An exposed β-strand poses a double chemical problem for a binder. Its backbone offers hydrogen bonds that demand precise alignment, while the side chains around it mix nonpolar surface with charges that are costly to remove from water. The site considered here, on a HutD family protein from Xanthomonadales, is of this kind.

Target sequence: MLSIQAIPRNAQRDEPWANGAGSTTVILREPDTAEWRIRISVARVEKEGPFSELPGTRRTLVPLDAPMTLRFPDGSARTAARFGALHFDGAPAPTGLLPEGPTRDFNLMLRGDAQGKALPRTLVDSMLLPIESGLRWLVYLDSGRAVLRAGGVQELGLNPHDAALVVPSGDAPRILIEGAGEIVLVKLYA

Starting minibinder, 64 residues long: REHYIVHAYSKGGKAEYQLFVRDKDQAVAYLLRRLQGKGAEVTEEMLRRLLRDARPGEDTHIRV

The two are predicted to dock like this:
Amino acid sequence: MLSIQAIPRNAQRDEPWANGAGSTTVILREPDTAEWRIRISVARVEKEGPFSELPGTRRTLVPLDAPMTLRFPDGSARTAARFGALHFDGAPAPTGLLPEGPTRDFNLMLRGDAQGKALPRTLVDSMLLPIESGLRWLVYLDSGRAVLRAGGVQELGLNPHDAALVVPSGDAPRILIEGAGEIVLVKLYA
Amino acid sequence: REHYIVHAYSKGGKAEYQLFVRDKDQAVAYLLRRLQGKGAEVTEEMLRRLLRDARPGEDTHIRV
């Protein structure tokens, strides 16, 4: 049996930053405690500035509106275009630069044994995702419209900024995503 | 645990089917059904030929 768990925009927690330089919307935090191992969020970055120090955290950042440049303490800098990806350690923390102004960033953060991969993609007609033991998919729709279908048994529509977590079980059928828009898929392993 | 990632583009580039699959048979079966359902003259042998060099973990782009 397959489980599609809706994470609609209105169920996501909004956390404004104390310094007023942005805000964060938390899509998924597992476990949902300070000792989380998986955290998925969208940050609204309105001003350049330092990132939080997150020791032991492996990060992927996907700019959603405009490019983001990260300047690291060793003097290096790396830029991701809109719907590109940057992979980096949460410590030492970089400084975020906004060469084309404010942007939202999709973030995947992993600790300990947690494994996963964020895959920014354009949905034009359909995507087929496998269902395998130990593999979960988080689907985040940033623009457009999509419907997730689980072998014709379960169906979930997504509007912009909605997400869904797909938890496979046994020999469940494949997952079909139909629609058009911009998506970030996240593969999550046990 | 690497998957094949197949991007199949319709003639004229109007549709893209993105398939994350464990093996090429799954990609062929899905594409054959989908494209024949839209009236395309596509065969299993044609699809297997287009996917001949596909490798897990890599994006493969085919035009059908």

All structures and binding effects described here are computed, and only experiments could confirm them.

In the starting model, the binder's second strand pairs with the target backbone at Ser126 and Leu128, and its first helix lies alongside. Every residue numbered above 100 belongs to the target, and the rest belong to the binder. Each design is compared with the working design, the best so far, which is initially the starting sequence.

Y17W enlarges a tyrosine on the binder's pairing strand that rests against target Asp125. The design comes out behind in the prediction and is set aside. No reliable bound arrangement emerges, so there are no contacts to explain the result.

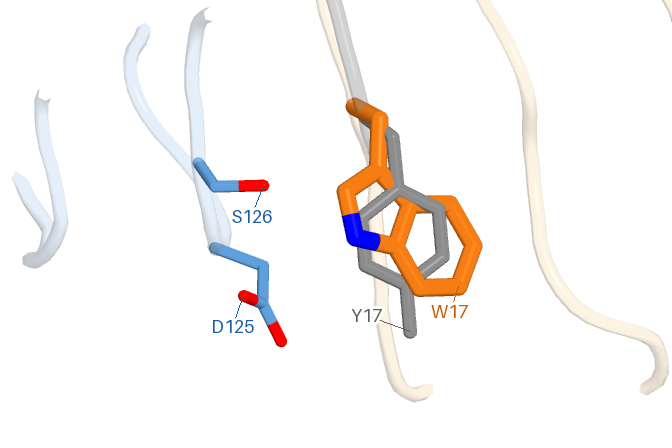
Y17W is overlaid on the earlier pose near target Asp125 and Ser126, with the old side chain gray, the new one orange and target residues blue. Throughout, dashed lines are the polar contacts of just the one model drawn; a bond that most other predictions lack is treated as absent in the text.

R1L+Y30V changes loop residue Arg1, which lies against target Tyr189, and helix residue Tyr30, which hydrogen-bonds to Ser126 and touches Leu128 and Leu176. The pair is predicted to be harmful and is dropped. The binder cannot be placed with confidence. Valine may be too short to reach from the helix, but the two effects cannot be separated.

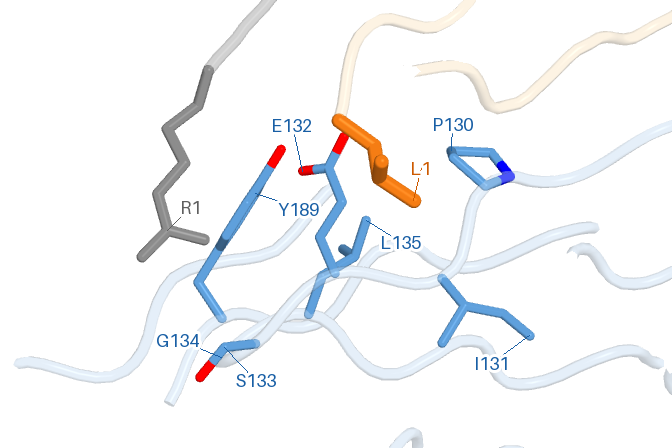
R1L is overlaid on the earlier pose near target Tyr189 and the stretch from Pro130 to Leu135.

Y17L replaces the tyrosine beside target Asp125 with a smaller, branched side chain. This design comes out ahead in the prediction and becomes the working design. Leu17 settles against Ser126 and Met127. Elsewhere, binder Glu2 gains a salt bridge to Lys117, and His7 and Gln18 gain hydrogen bonds to Arg121. Leucine probably fits beside the paired strands more easily than a large ring does.

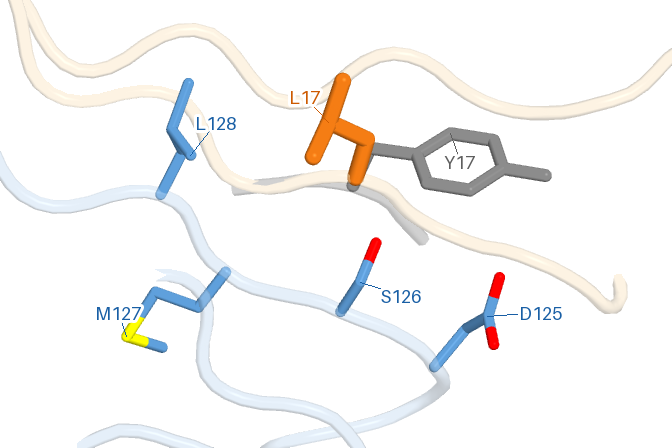
Y17L is shown beside target residues Asp125 through Leu128.

R22Y puts a ring in place of a binder loop arginine that forms a salt bridge with target Glu132. The mutation is predicted to be harmful, so Arg22 stays. The tyrosine hydrogen-bonds to Glu132 and touches Pro130, but the charge pair is gone, and binder Arg1 loses its hold on Lys187 and Tyr189. Those losses together may outweigh the added packing.

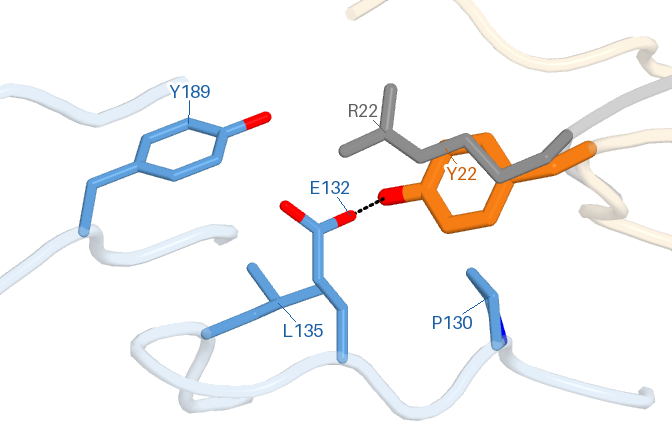
R22Y appears with target Pro130, Glu132, Leu135 and Tyr189.

Y30W enlarges the helix tyrosine, which in the working design touches target Leu128. The prediction puts this design far ahead, and Trp30 is carried forward. Its indole spreads over Leu128, Leu129, Pro130 and Arg174, while binder Phe20 regains a contact with Leu119. The broad ring likely succeeds by covering more nonpolar surface. Compare position 17, where the same substitution is predicted to be harmful: the value of bulk depends on its surroundings.

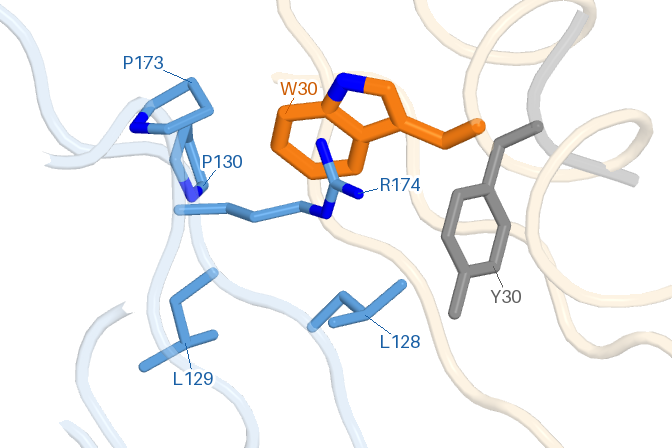
Y30W is shown among target Leu128, Leu129, Pro130, Pro173 and Arg174.

R34F replaces a helix arginine that leans on target Leu176 and pairs with Glu178. It comes out behind in the prediction, leaving the working design unchanged. Phe34 touches only Ser126, and a ring against a small polar residue is plausibly poor compensation for the lost salt bridge and packing.

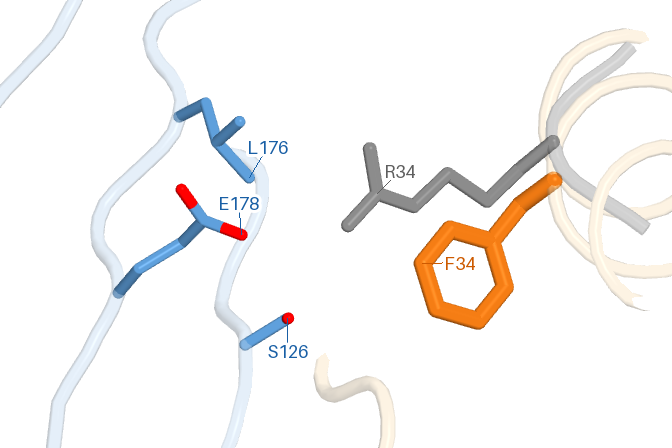
R34F is drawn with target Ser126, Leu176 and Glu178.

R33E+R34F combines that same replacement with a charge reversal at binder Arg33, which sits close to the similarly positive target Arg174. Together the mutations are predicted to be helpful, and both enter the working design. Glu33 forms a salt bridge with Arg174, while Phe34 again meets Ser126. Since R34F alone falls behind, the gain points to R33E, presumably because it turns repulsion into attraction.

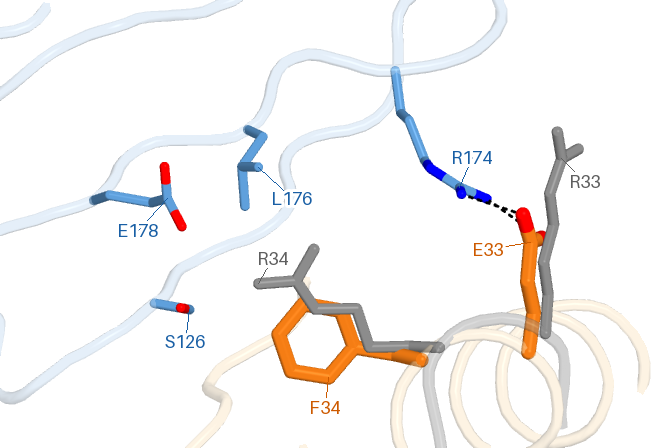
R33E+R34F is shown with target Ser126, Arg174, Leu176 and Glu178.

E16P alters a strand glutamate that touches target Val124 and makes backbone hydrogen bonds involving Asp125 and Ser126. The change is predicted to be harmless but brings no gain, and it is not kept. Proline, which lacks an amide hydrogen, retains only the Val124 contact. The hydrogen bonds at this end of the strand may therefore contribute little.

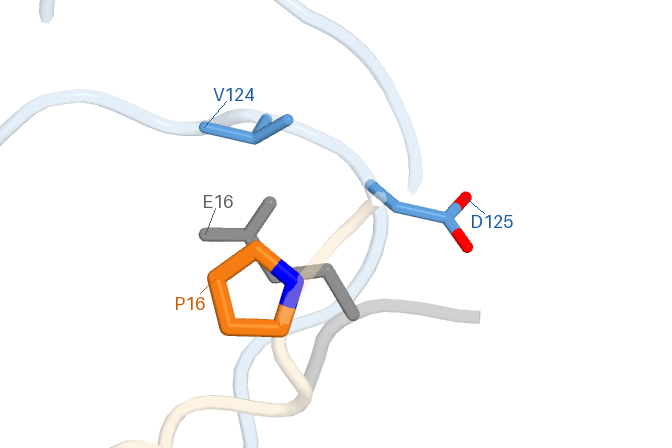
E16P appears next to target Val124 and Asp125.

L17R introduces a charge where the binder's leucine now lies along target Ser126, Met127 and Leu128. In the prediction it comes out behind, and leucine stays. Arg17 offers a hydrogen bond to Ser126 in place of that packing, and binder Trp30 loses touch with Leu129. The position seems better served by compact nonpolar contact.

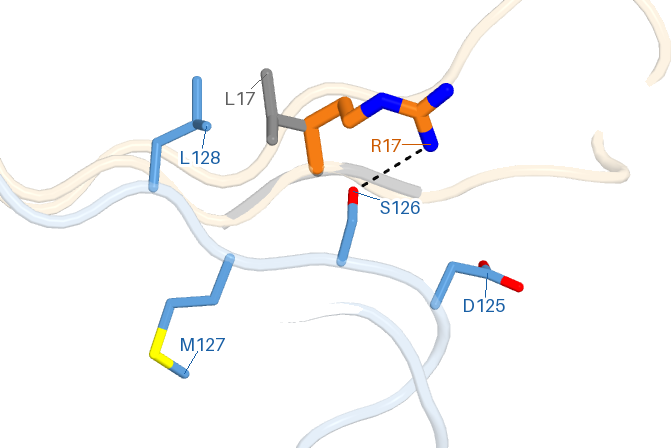
L17R is drawn alongside target Asp125 through Leu128.

L17W+Q18Y changes the same leucine along with its neighbor Gln18. Besides pairing with the target backbone, this glutamine touches Met127 and hydrogen-bonds to Arg121 and the backbone of Thr122. The design comes out far behind in the prediction and is discarded. Trp17 shifts toward Asp125 and Ser126, while Tyr18 preserves the strand pairing but loses the hydrogen bonds to Arg121 and Thr122. Poorer fit at either position could be responsible.

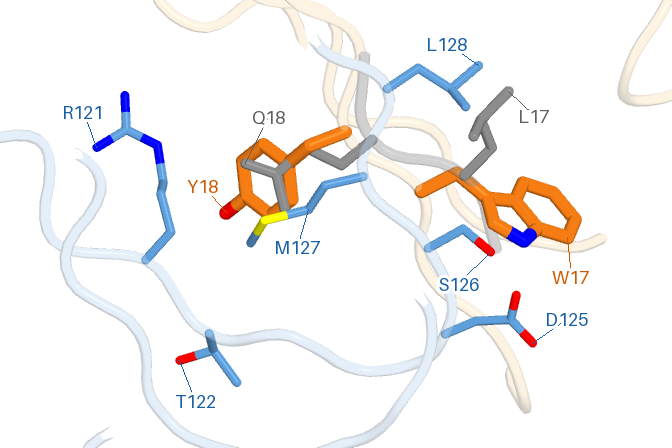
L17W+Q18Y is shown with target Arg121, Thr122 and Asp125 through Leu128.

E16L+V21A changes two strand residues: Glu16, which contacts target Val124, Asp125 and Ser126, and Val21, which has no persistent target contact. The pair is predicted to be helpful and joins the working design. Leu16 only grazes the target, and Ala21 has no lasting partner there either. Binder Ala15 now reaches Val124, however, and Phe34 moves from Ser126 onto Leu128 and Arg174. The mutated residues' own contacts do not explain the gain, which may come from a small change in how the binder sits.

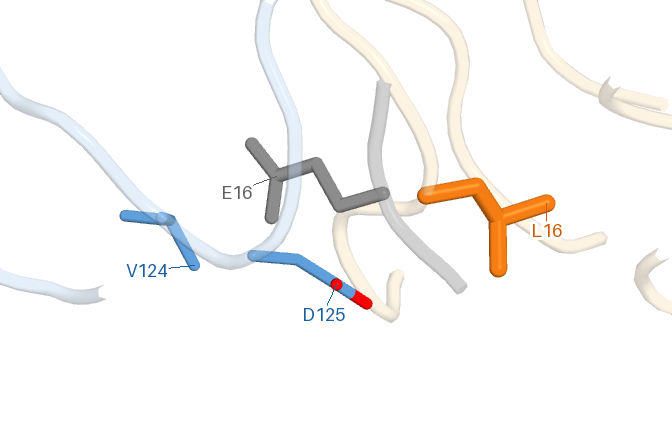
E16L is drawn near target Val124 and Asp125.

R1M+Q18I replaces Arg1, which rests on target Tyr189 and has backbone hydrogen bonds with it and Lys187, and Gln18, the partner of Arg121 and Thr122. This design comes out about level in the prediction and is not adopted. Met1 keeps the backbone bonds, and Ile18 keeps the strand pairing and the Met127 contact. New packing nearby, including binder Leu19 on Leu128, may offset the loss of glutamine's polar contacts.

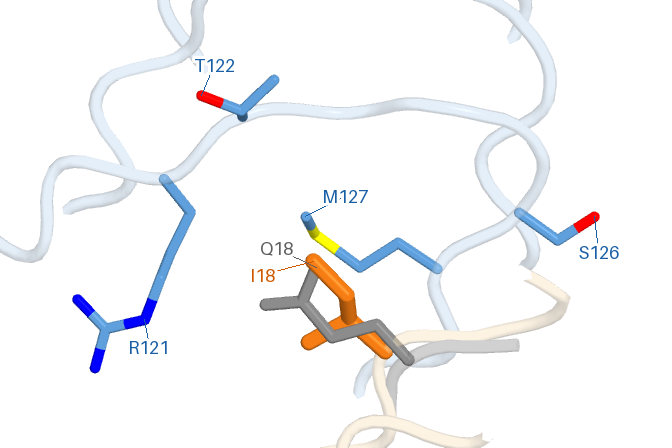
Q18I appears with target Arg121, Thr122, Ser126 and Met127.

R1Y+H3W places aromatic residues at Arg1, beside target Lys187 and Tyr189, and at His3, which hydrogen-bonds to Glu132 and Lys187. The combination is predicted to be very harmful, and neither mutation is kept. Trp3 lies against Pro130, Leu135, Trp137 and Lys187, but Tyr1 merely brushes Glu132, and the hydrogen bonds from both positions vanish. Added nonpolar contact apparently cannot replace this polar network.

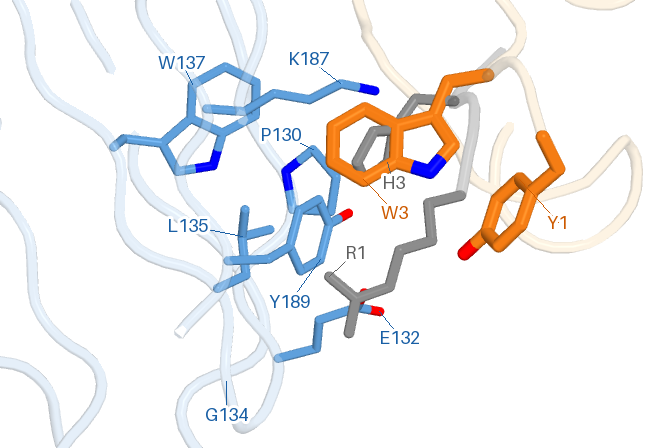
R1Y+H3W is shown amid target Pro130, Glu132, Leu135, Trp137, Lys187 and Tyr189.

R22V+F34M changes Arg22, which now touches target Glu132 without a salt bridge, and Phe34, which covers Leu128, Arg174 and Leu176. The pair is predicted to be harmless, with no advantage, so the working design stands. Val22 touches Pro130 and Glu132, and Met34 retains Leu128. Both positions may have some latitude, although opposing effects could also cancel.

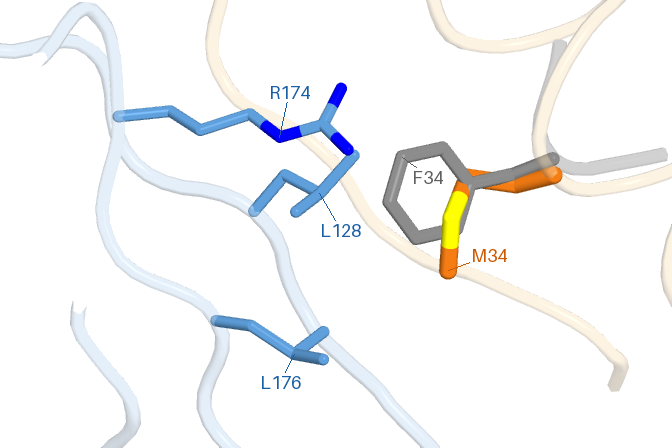
F34M is drawn with target Leu128, Arg174 and Leu176.

L17F+Q18I exchanges the leucine lying on target Ser126 and Leu128 and the glutamine bonded to Arg121 and Thr122. The design comes out behind in the prediction and is set aside. Phe17 touches the same residues as leucine, Ile18 lacks glutamine's side-chain hydrogen bonds, and binder Phe34 loses Leu176. Because Q18I is tolerated alongside R1M, suspicion falls on the ring at position 17, though no design isolates it.

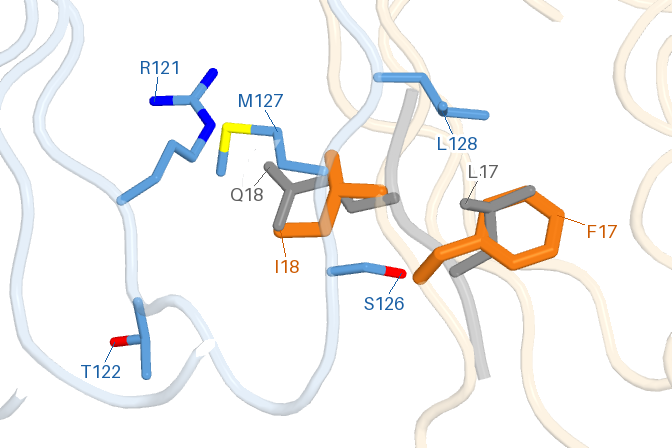
L17F+Q18I appears with target Arg121, Thr122 and Ser126 through Leu128.

H3E puts a negative charge in place of the loop histidine that links target Glu132 and Lys187. It is predicted to be harmful, and His3 is retained. Glu3 makes a salt bridge with Lys187 but loses the bond to Glu132, and binder Arg1 loses its backbone bond with Tyr189. A carboxylate probably suits the lysine at the expense of the nearby acid, whereas histidine can engage both.

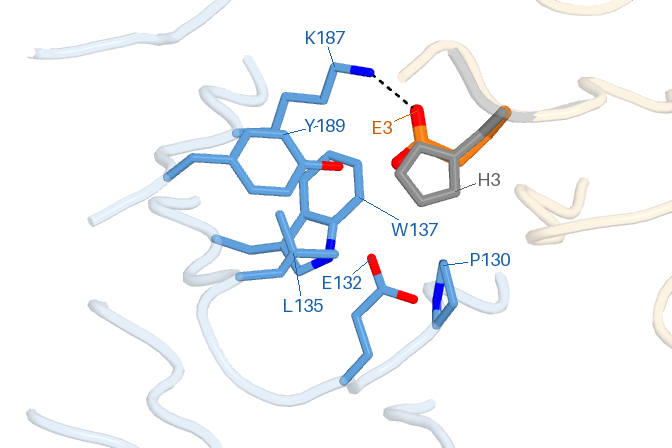
H3E is shown among target Pro130, Glu132, Leu135, Trp137, Lys187 and Tyr189.

The best design overall carries E16L+Y17L+V21A+Y30W+R33E+R34F. It comes out far ahead of the start in the prediction, and its interface is modelled with confidence.

Final sequence: REHYIVHAYSKGGKALLQLFARDKDQAVAWLLEFLQGKGAEVTEEMLRRLLRDARPGEDTHIRV

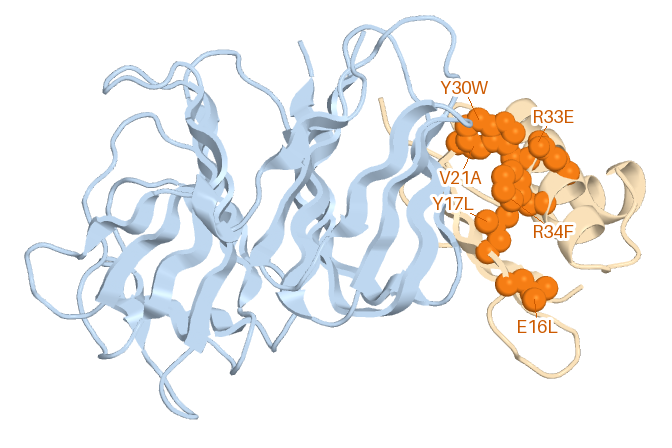
The whole final complex has the target in pale blue and the binder in pale orange, with side chains that differ from the start as orange spheres.

Against this target, the predictions favor a binder strand paired with Ser126 and Leu128 through positions 18 and 20. Binder Phe20, never varied here, lies in a largely nonpolar patch that includes Leu119, Leu129, Trp137 and Leu185. Position 17 does best with a compact leucine, and glutamine at 18 supplies hydrogen bonds, although isoleucine is tolerated in one combination. On the helix, the predictions favor a broad tryptophan at 30 over target Leu128 and Pro130, and an acid at 33 facing Arg174. Phenylalanine at 34 joins that patch in the final model but is not favored as a lone change.

Near the binder's amino terminus, the predictions favor keeping the hydrogen bonds of His3 and the backbone bonds at position 1. They argue against large rings or arginine at 17, a positive charge at 33, an acid at 3, and bulky aromatics at 1 and 3 together.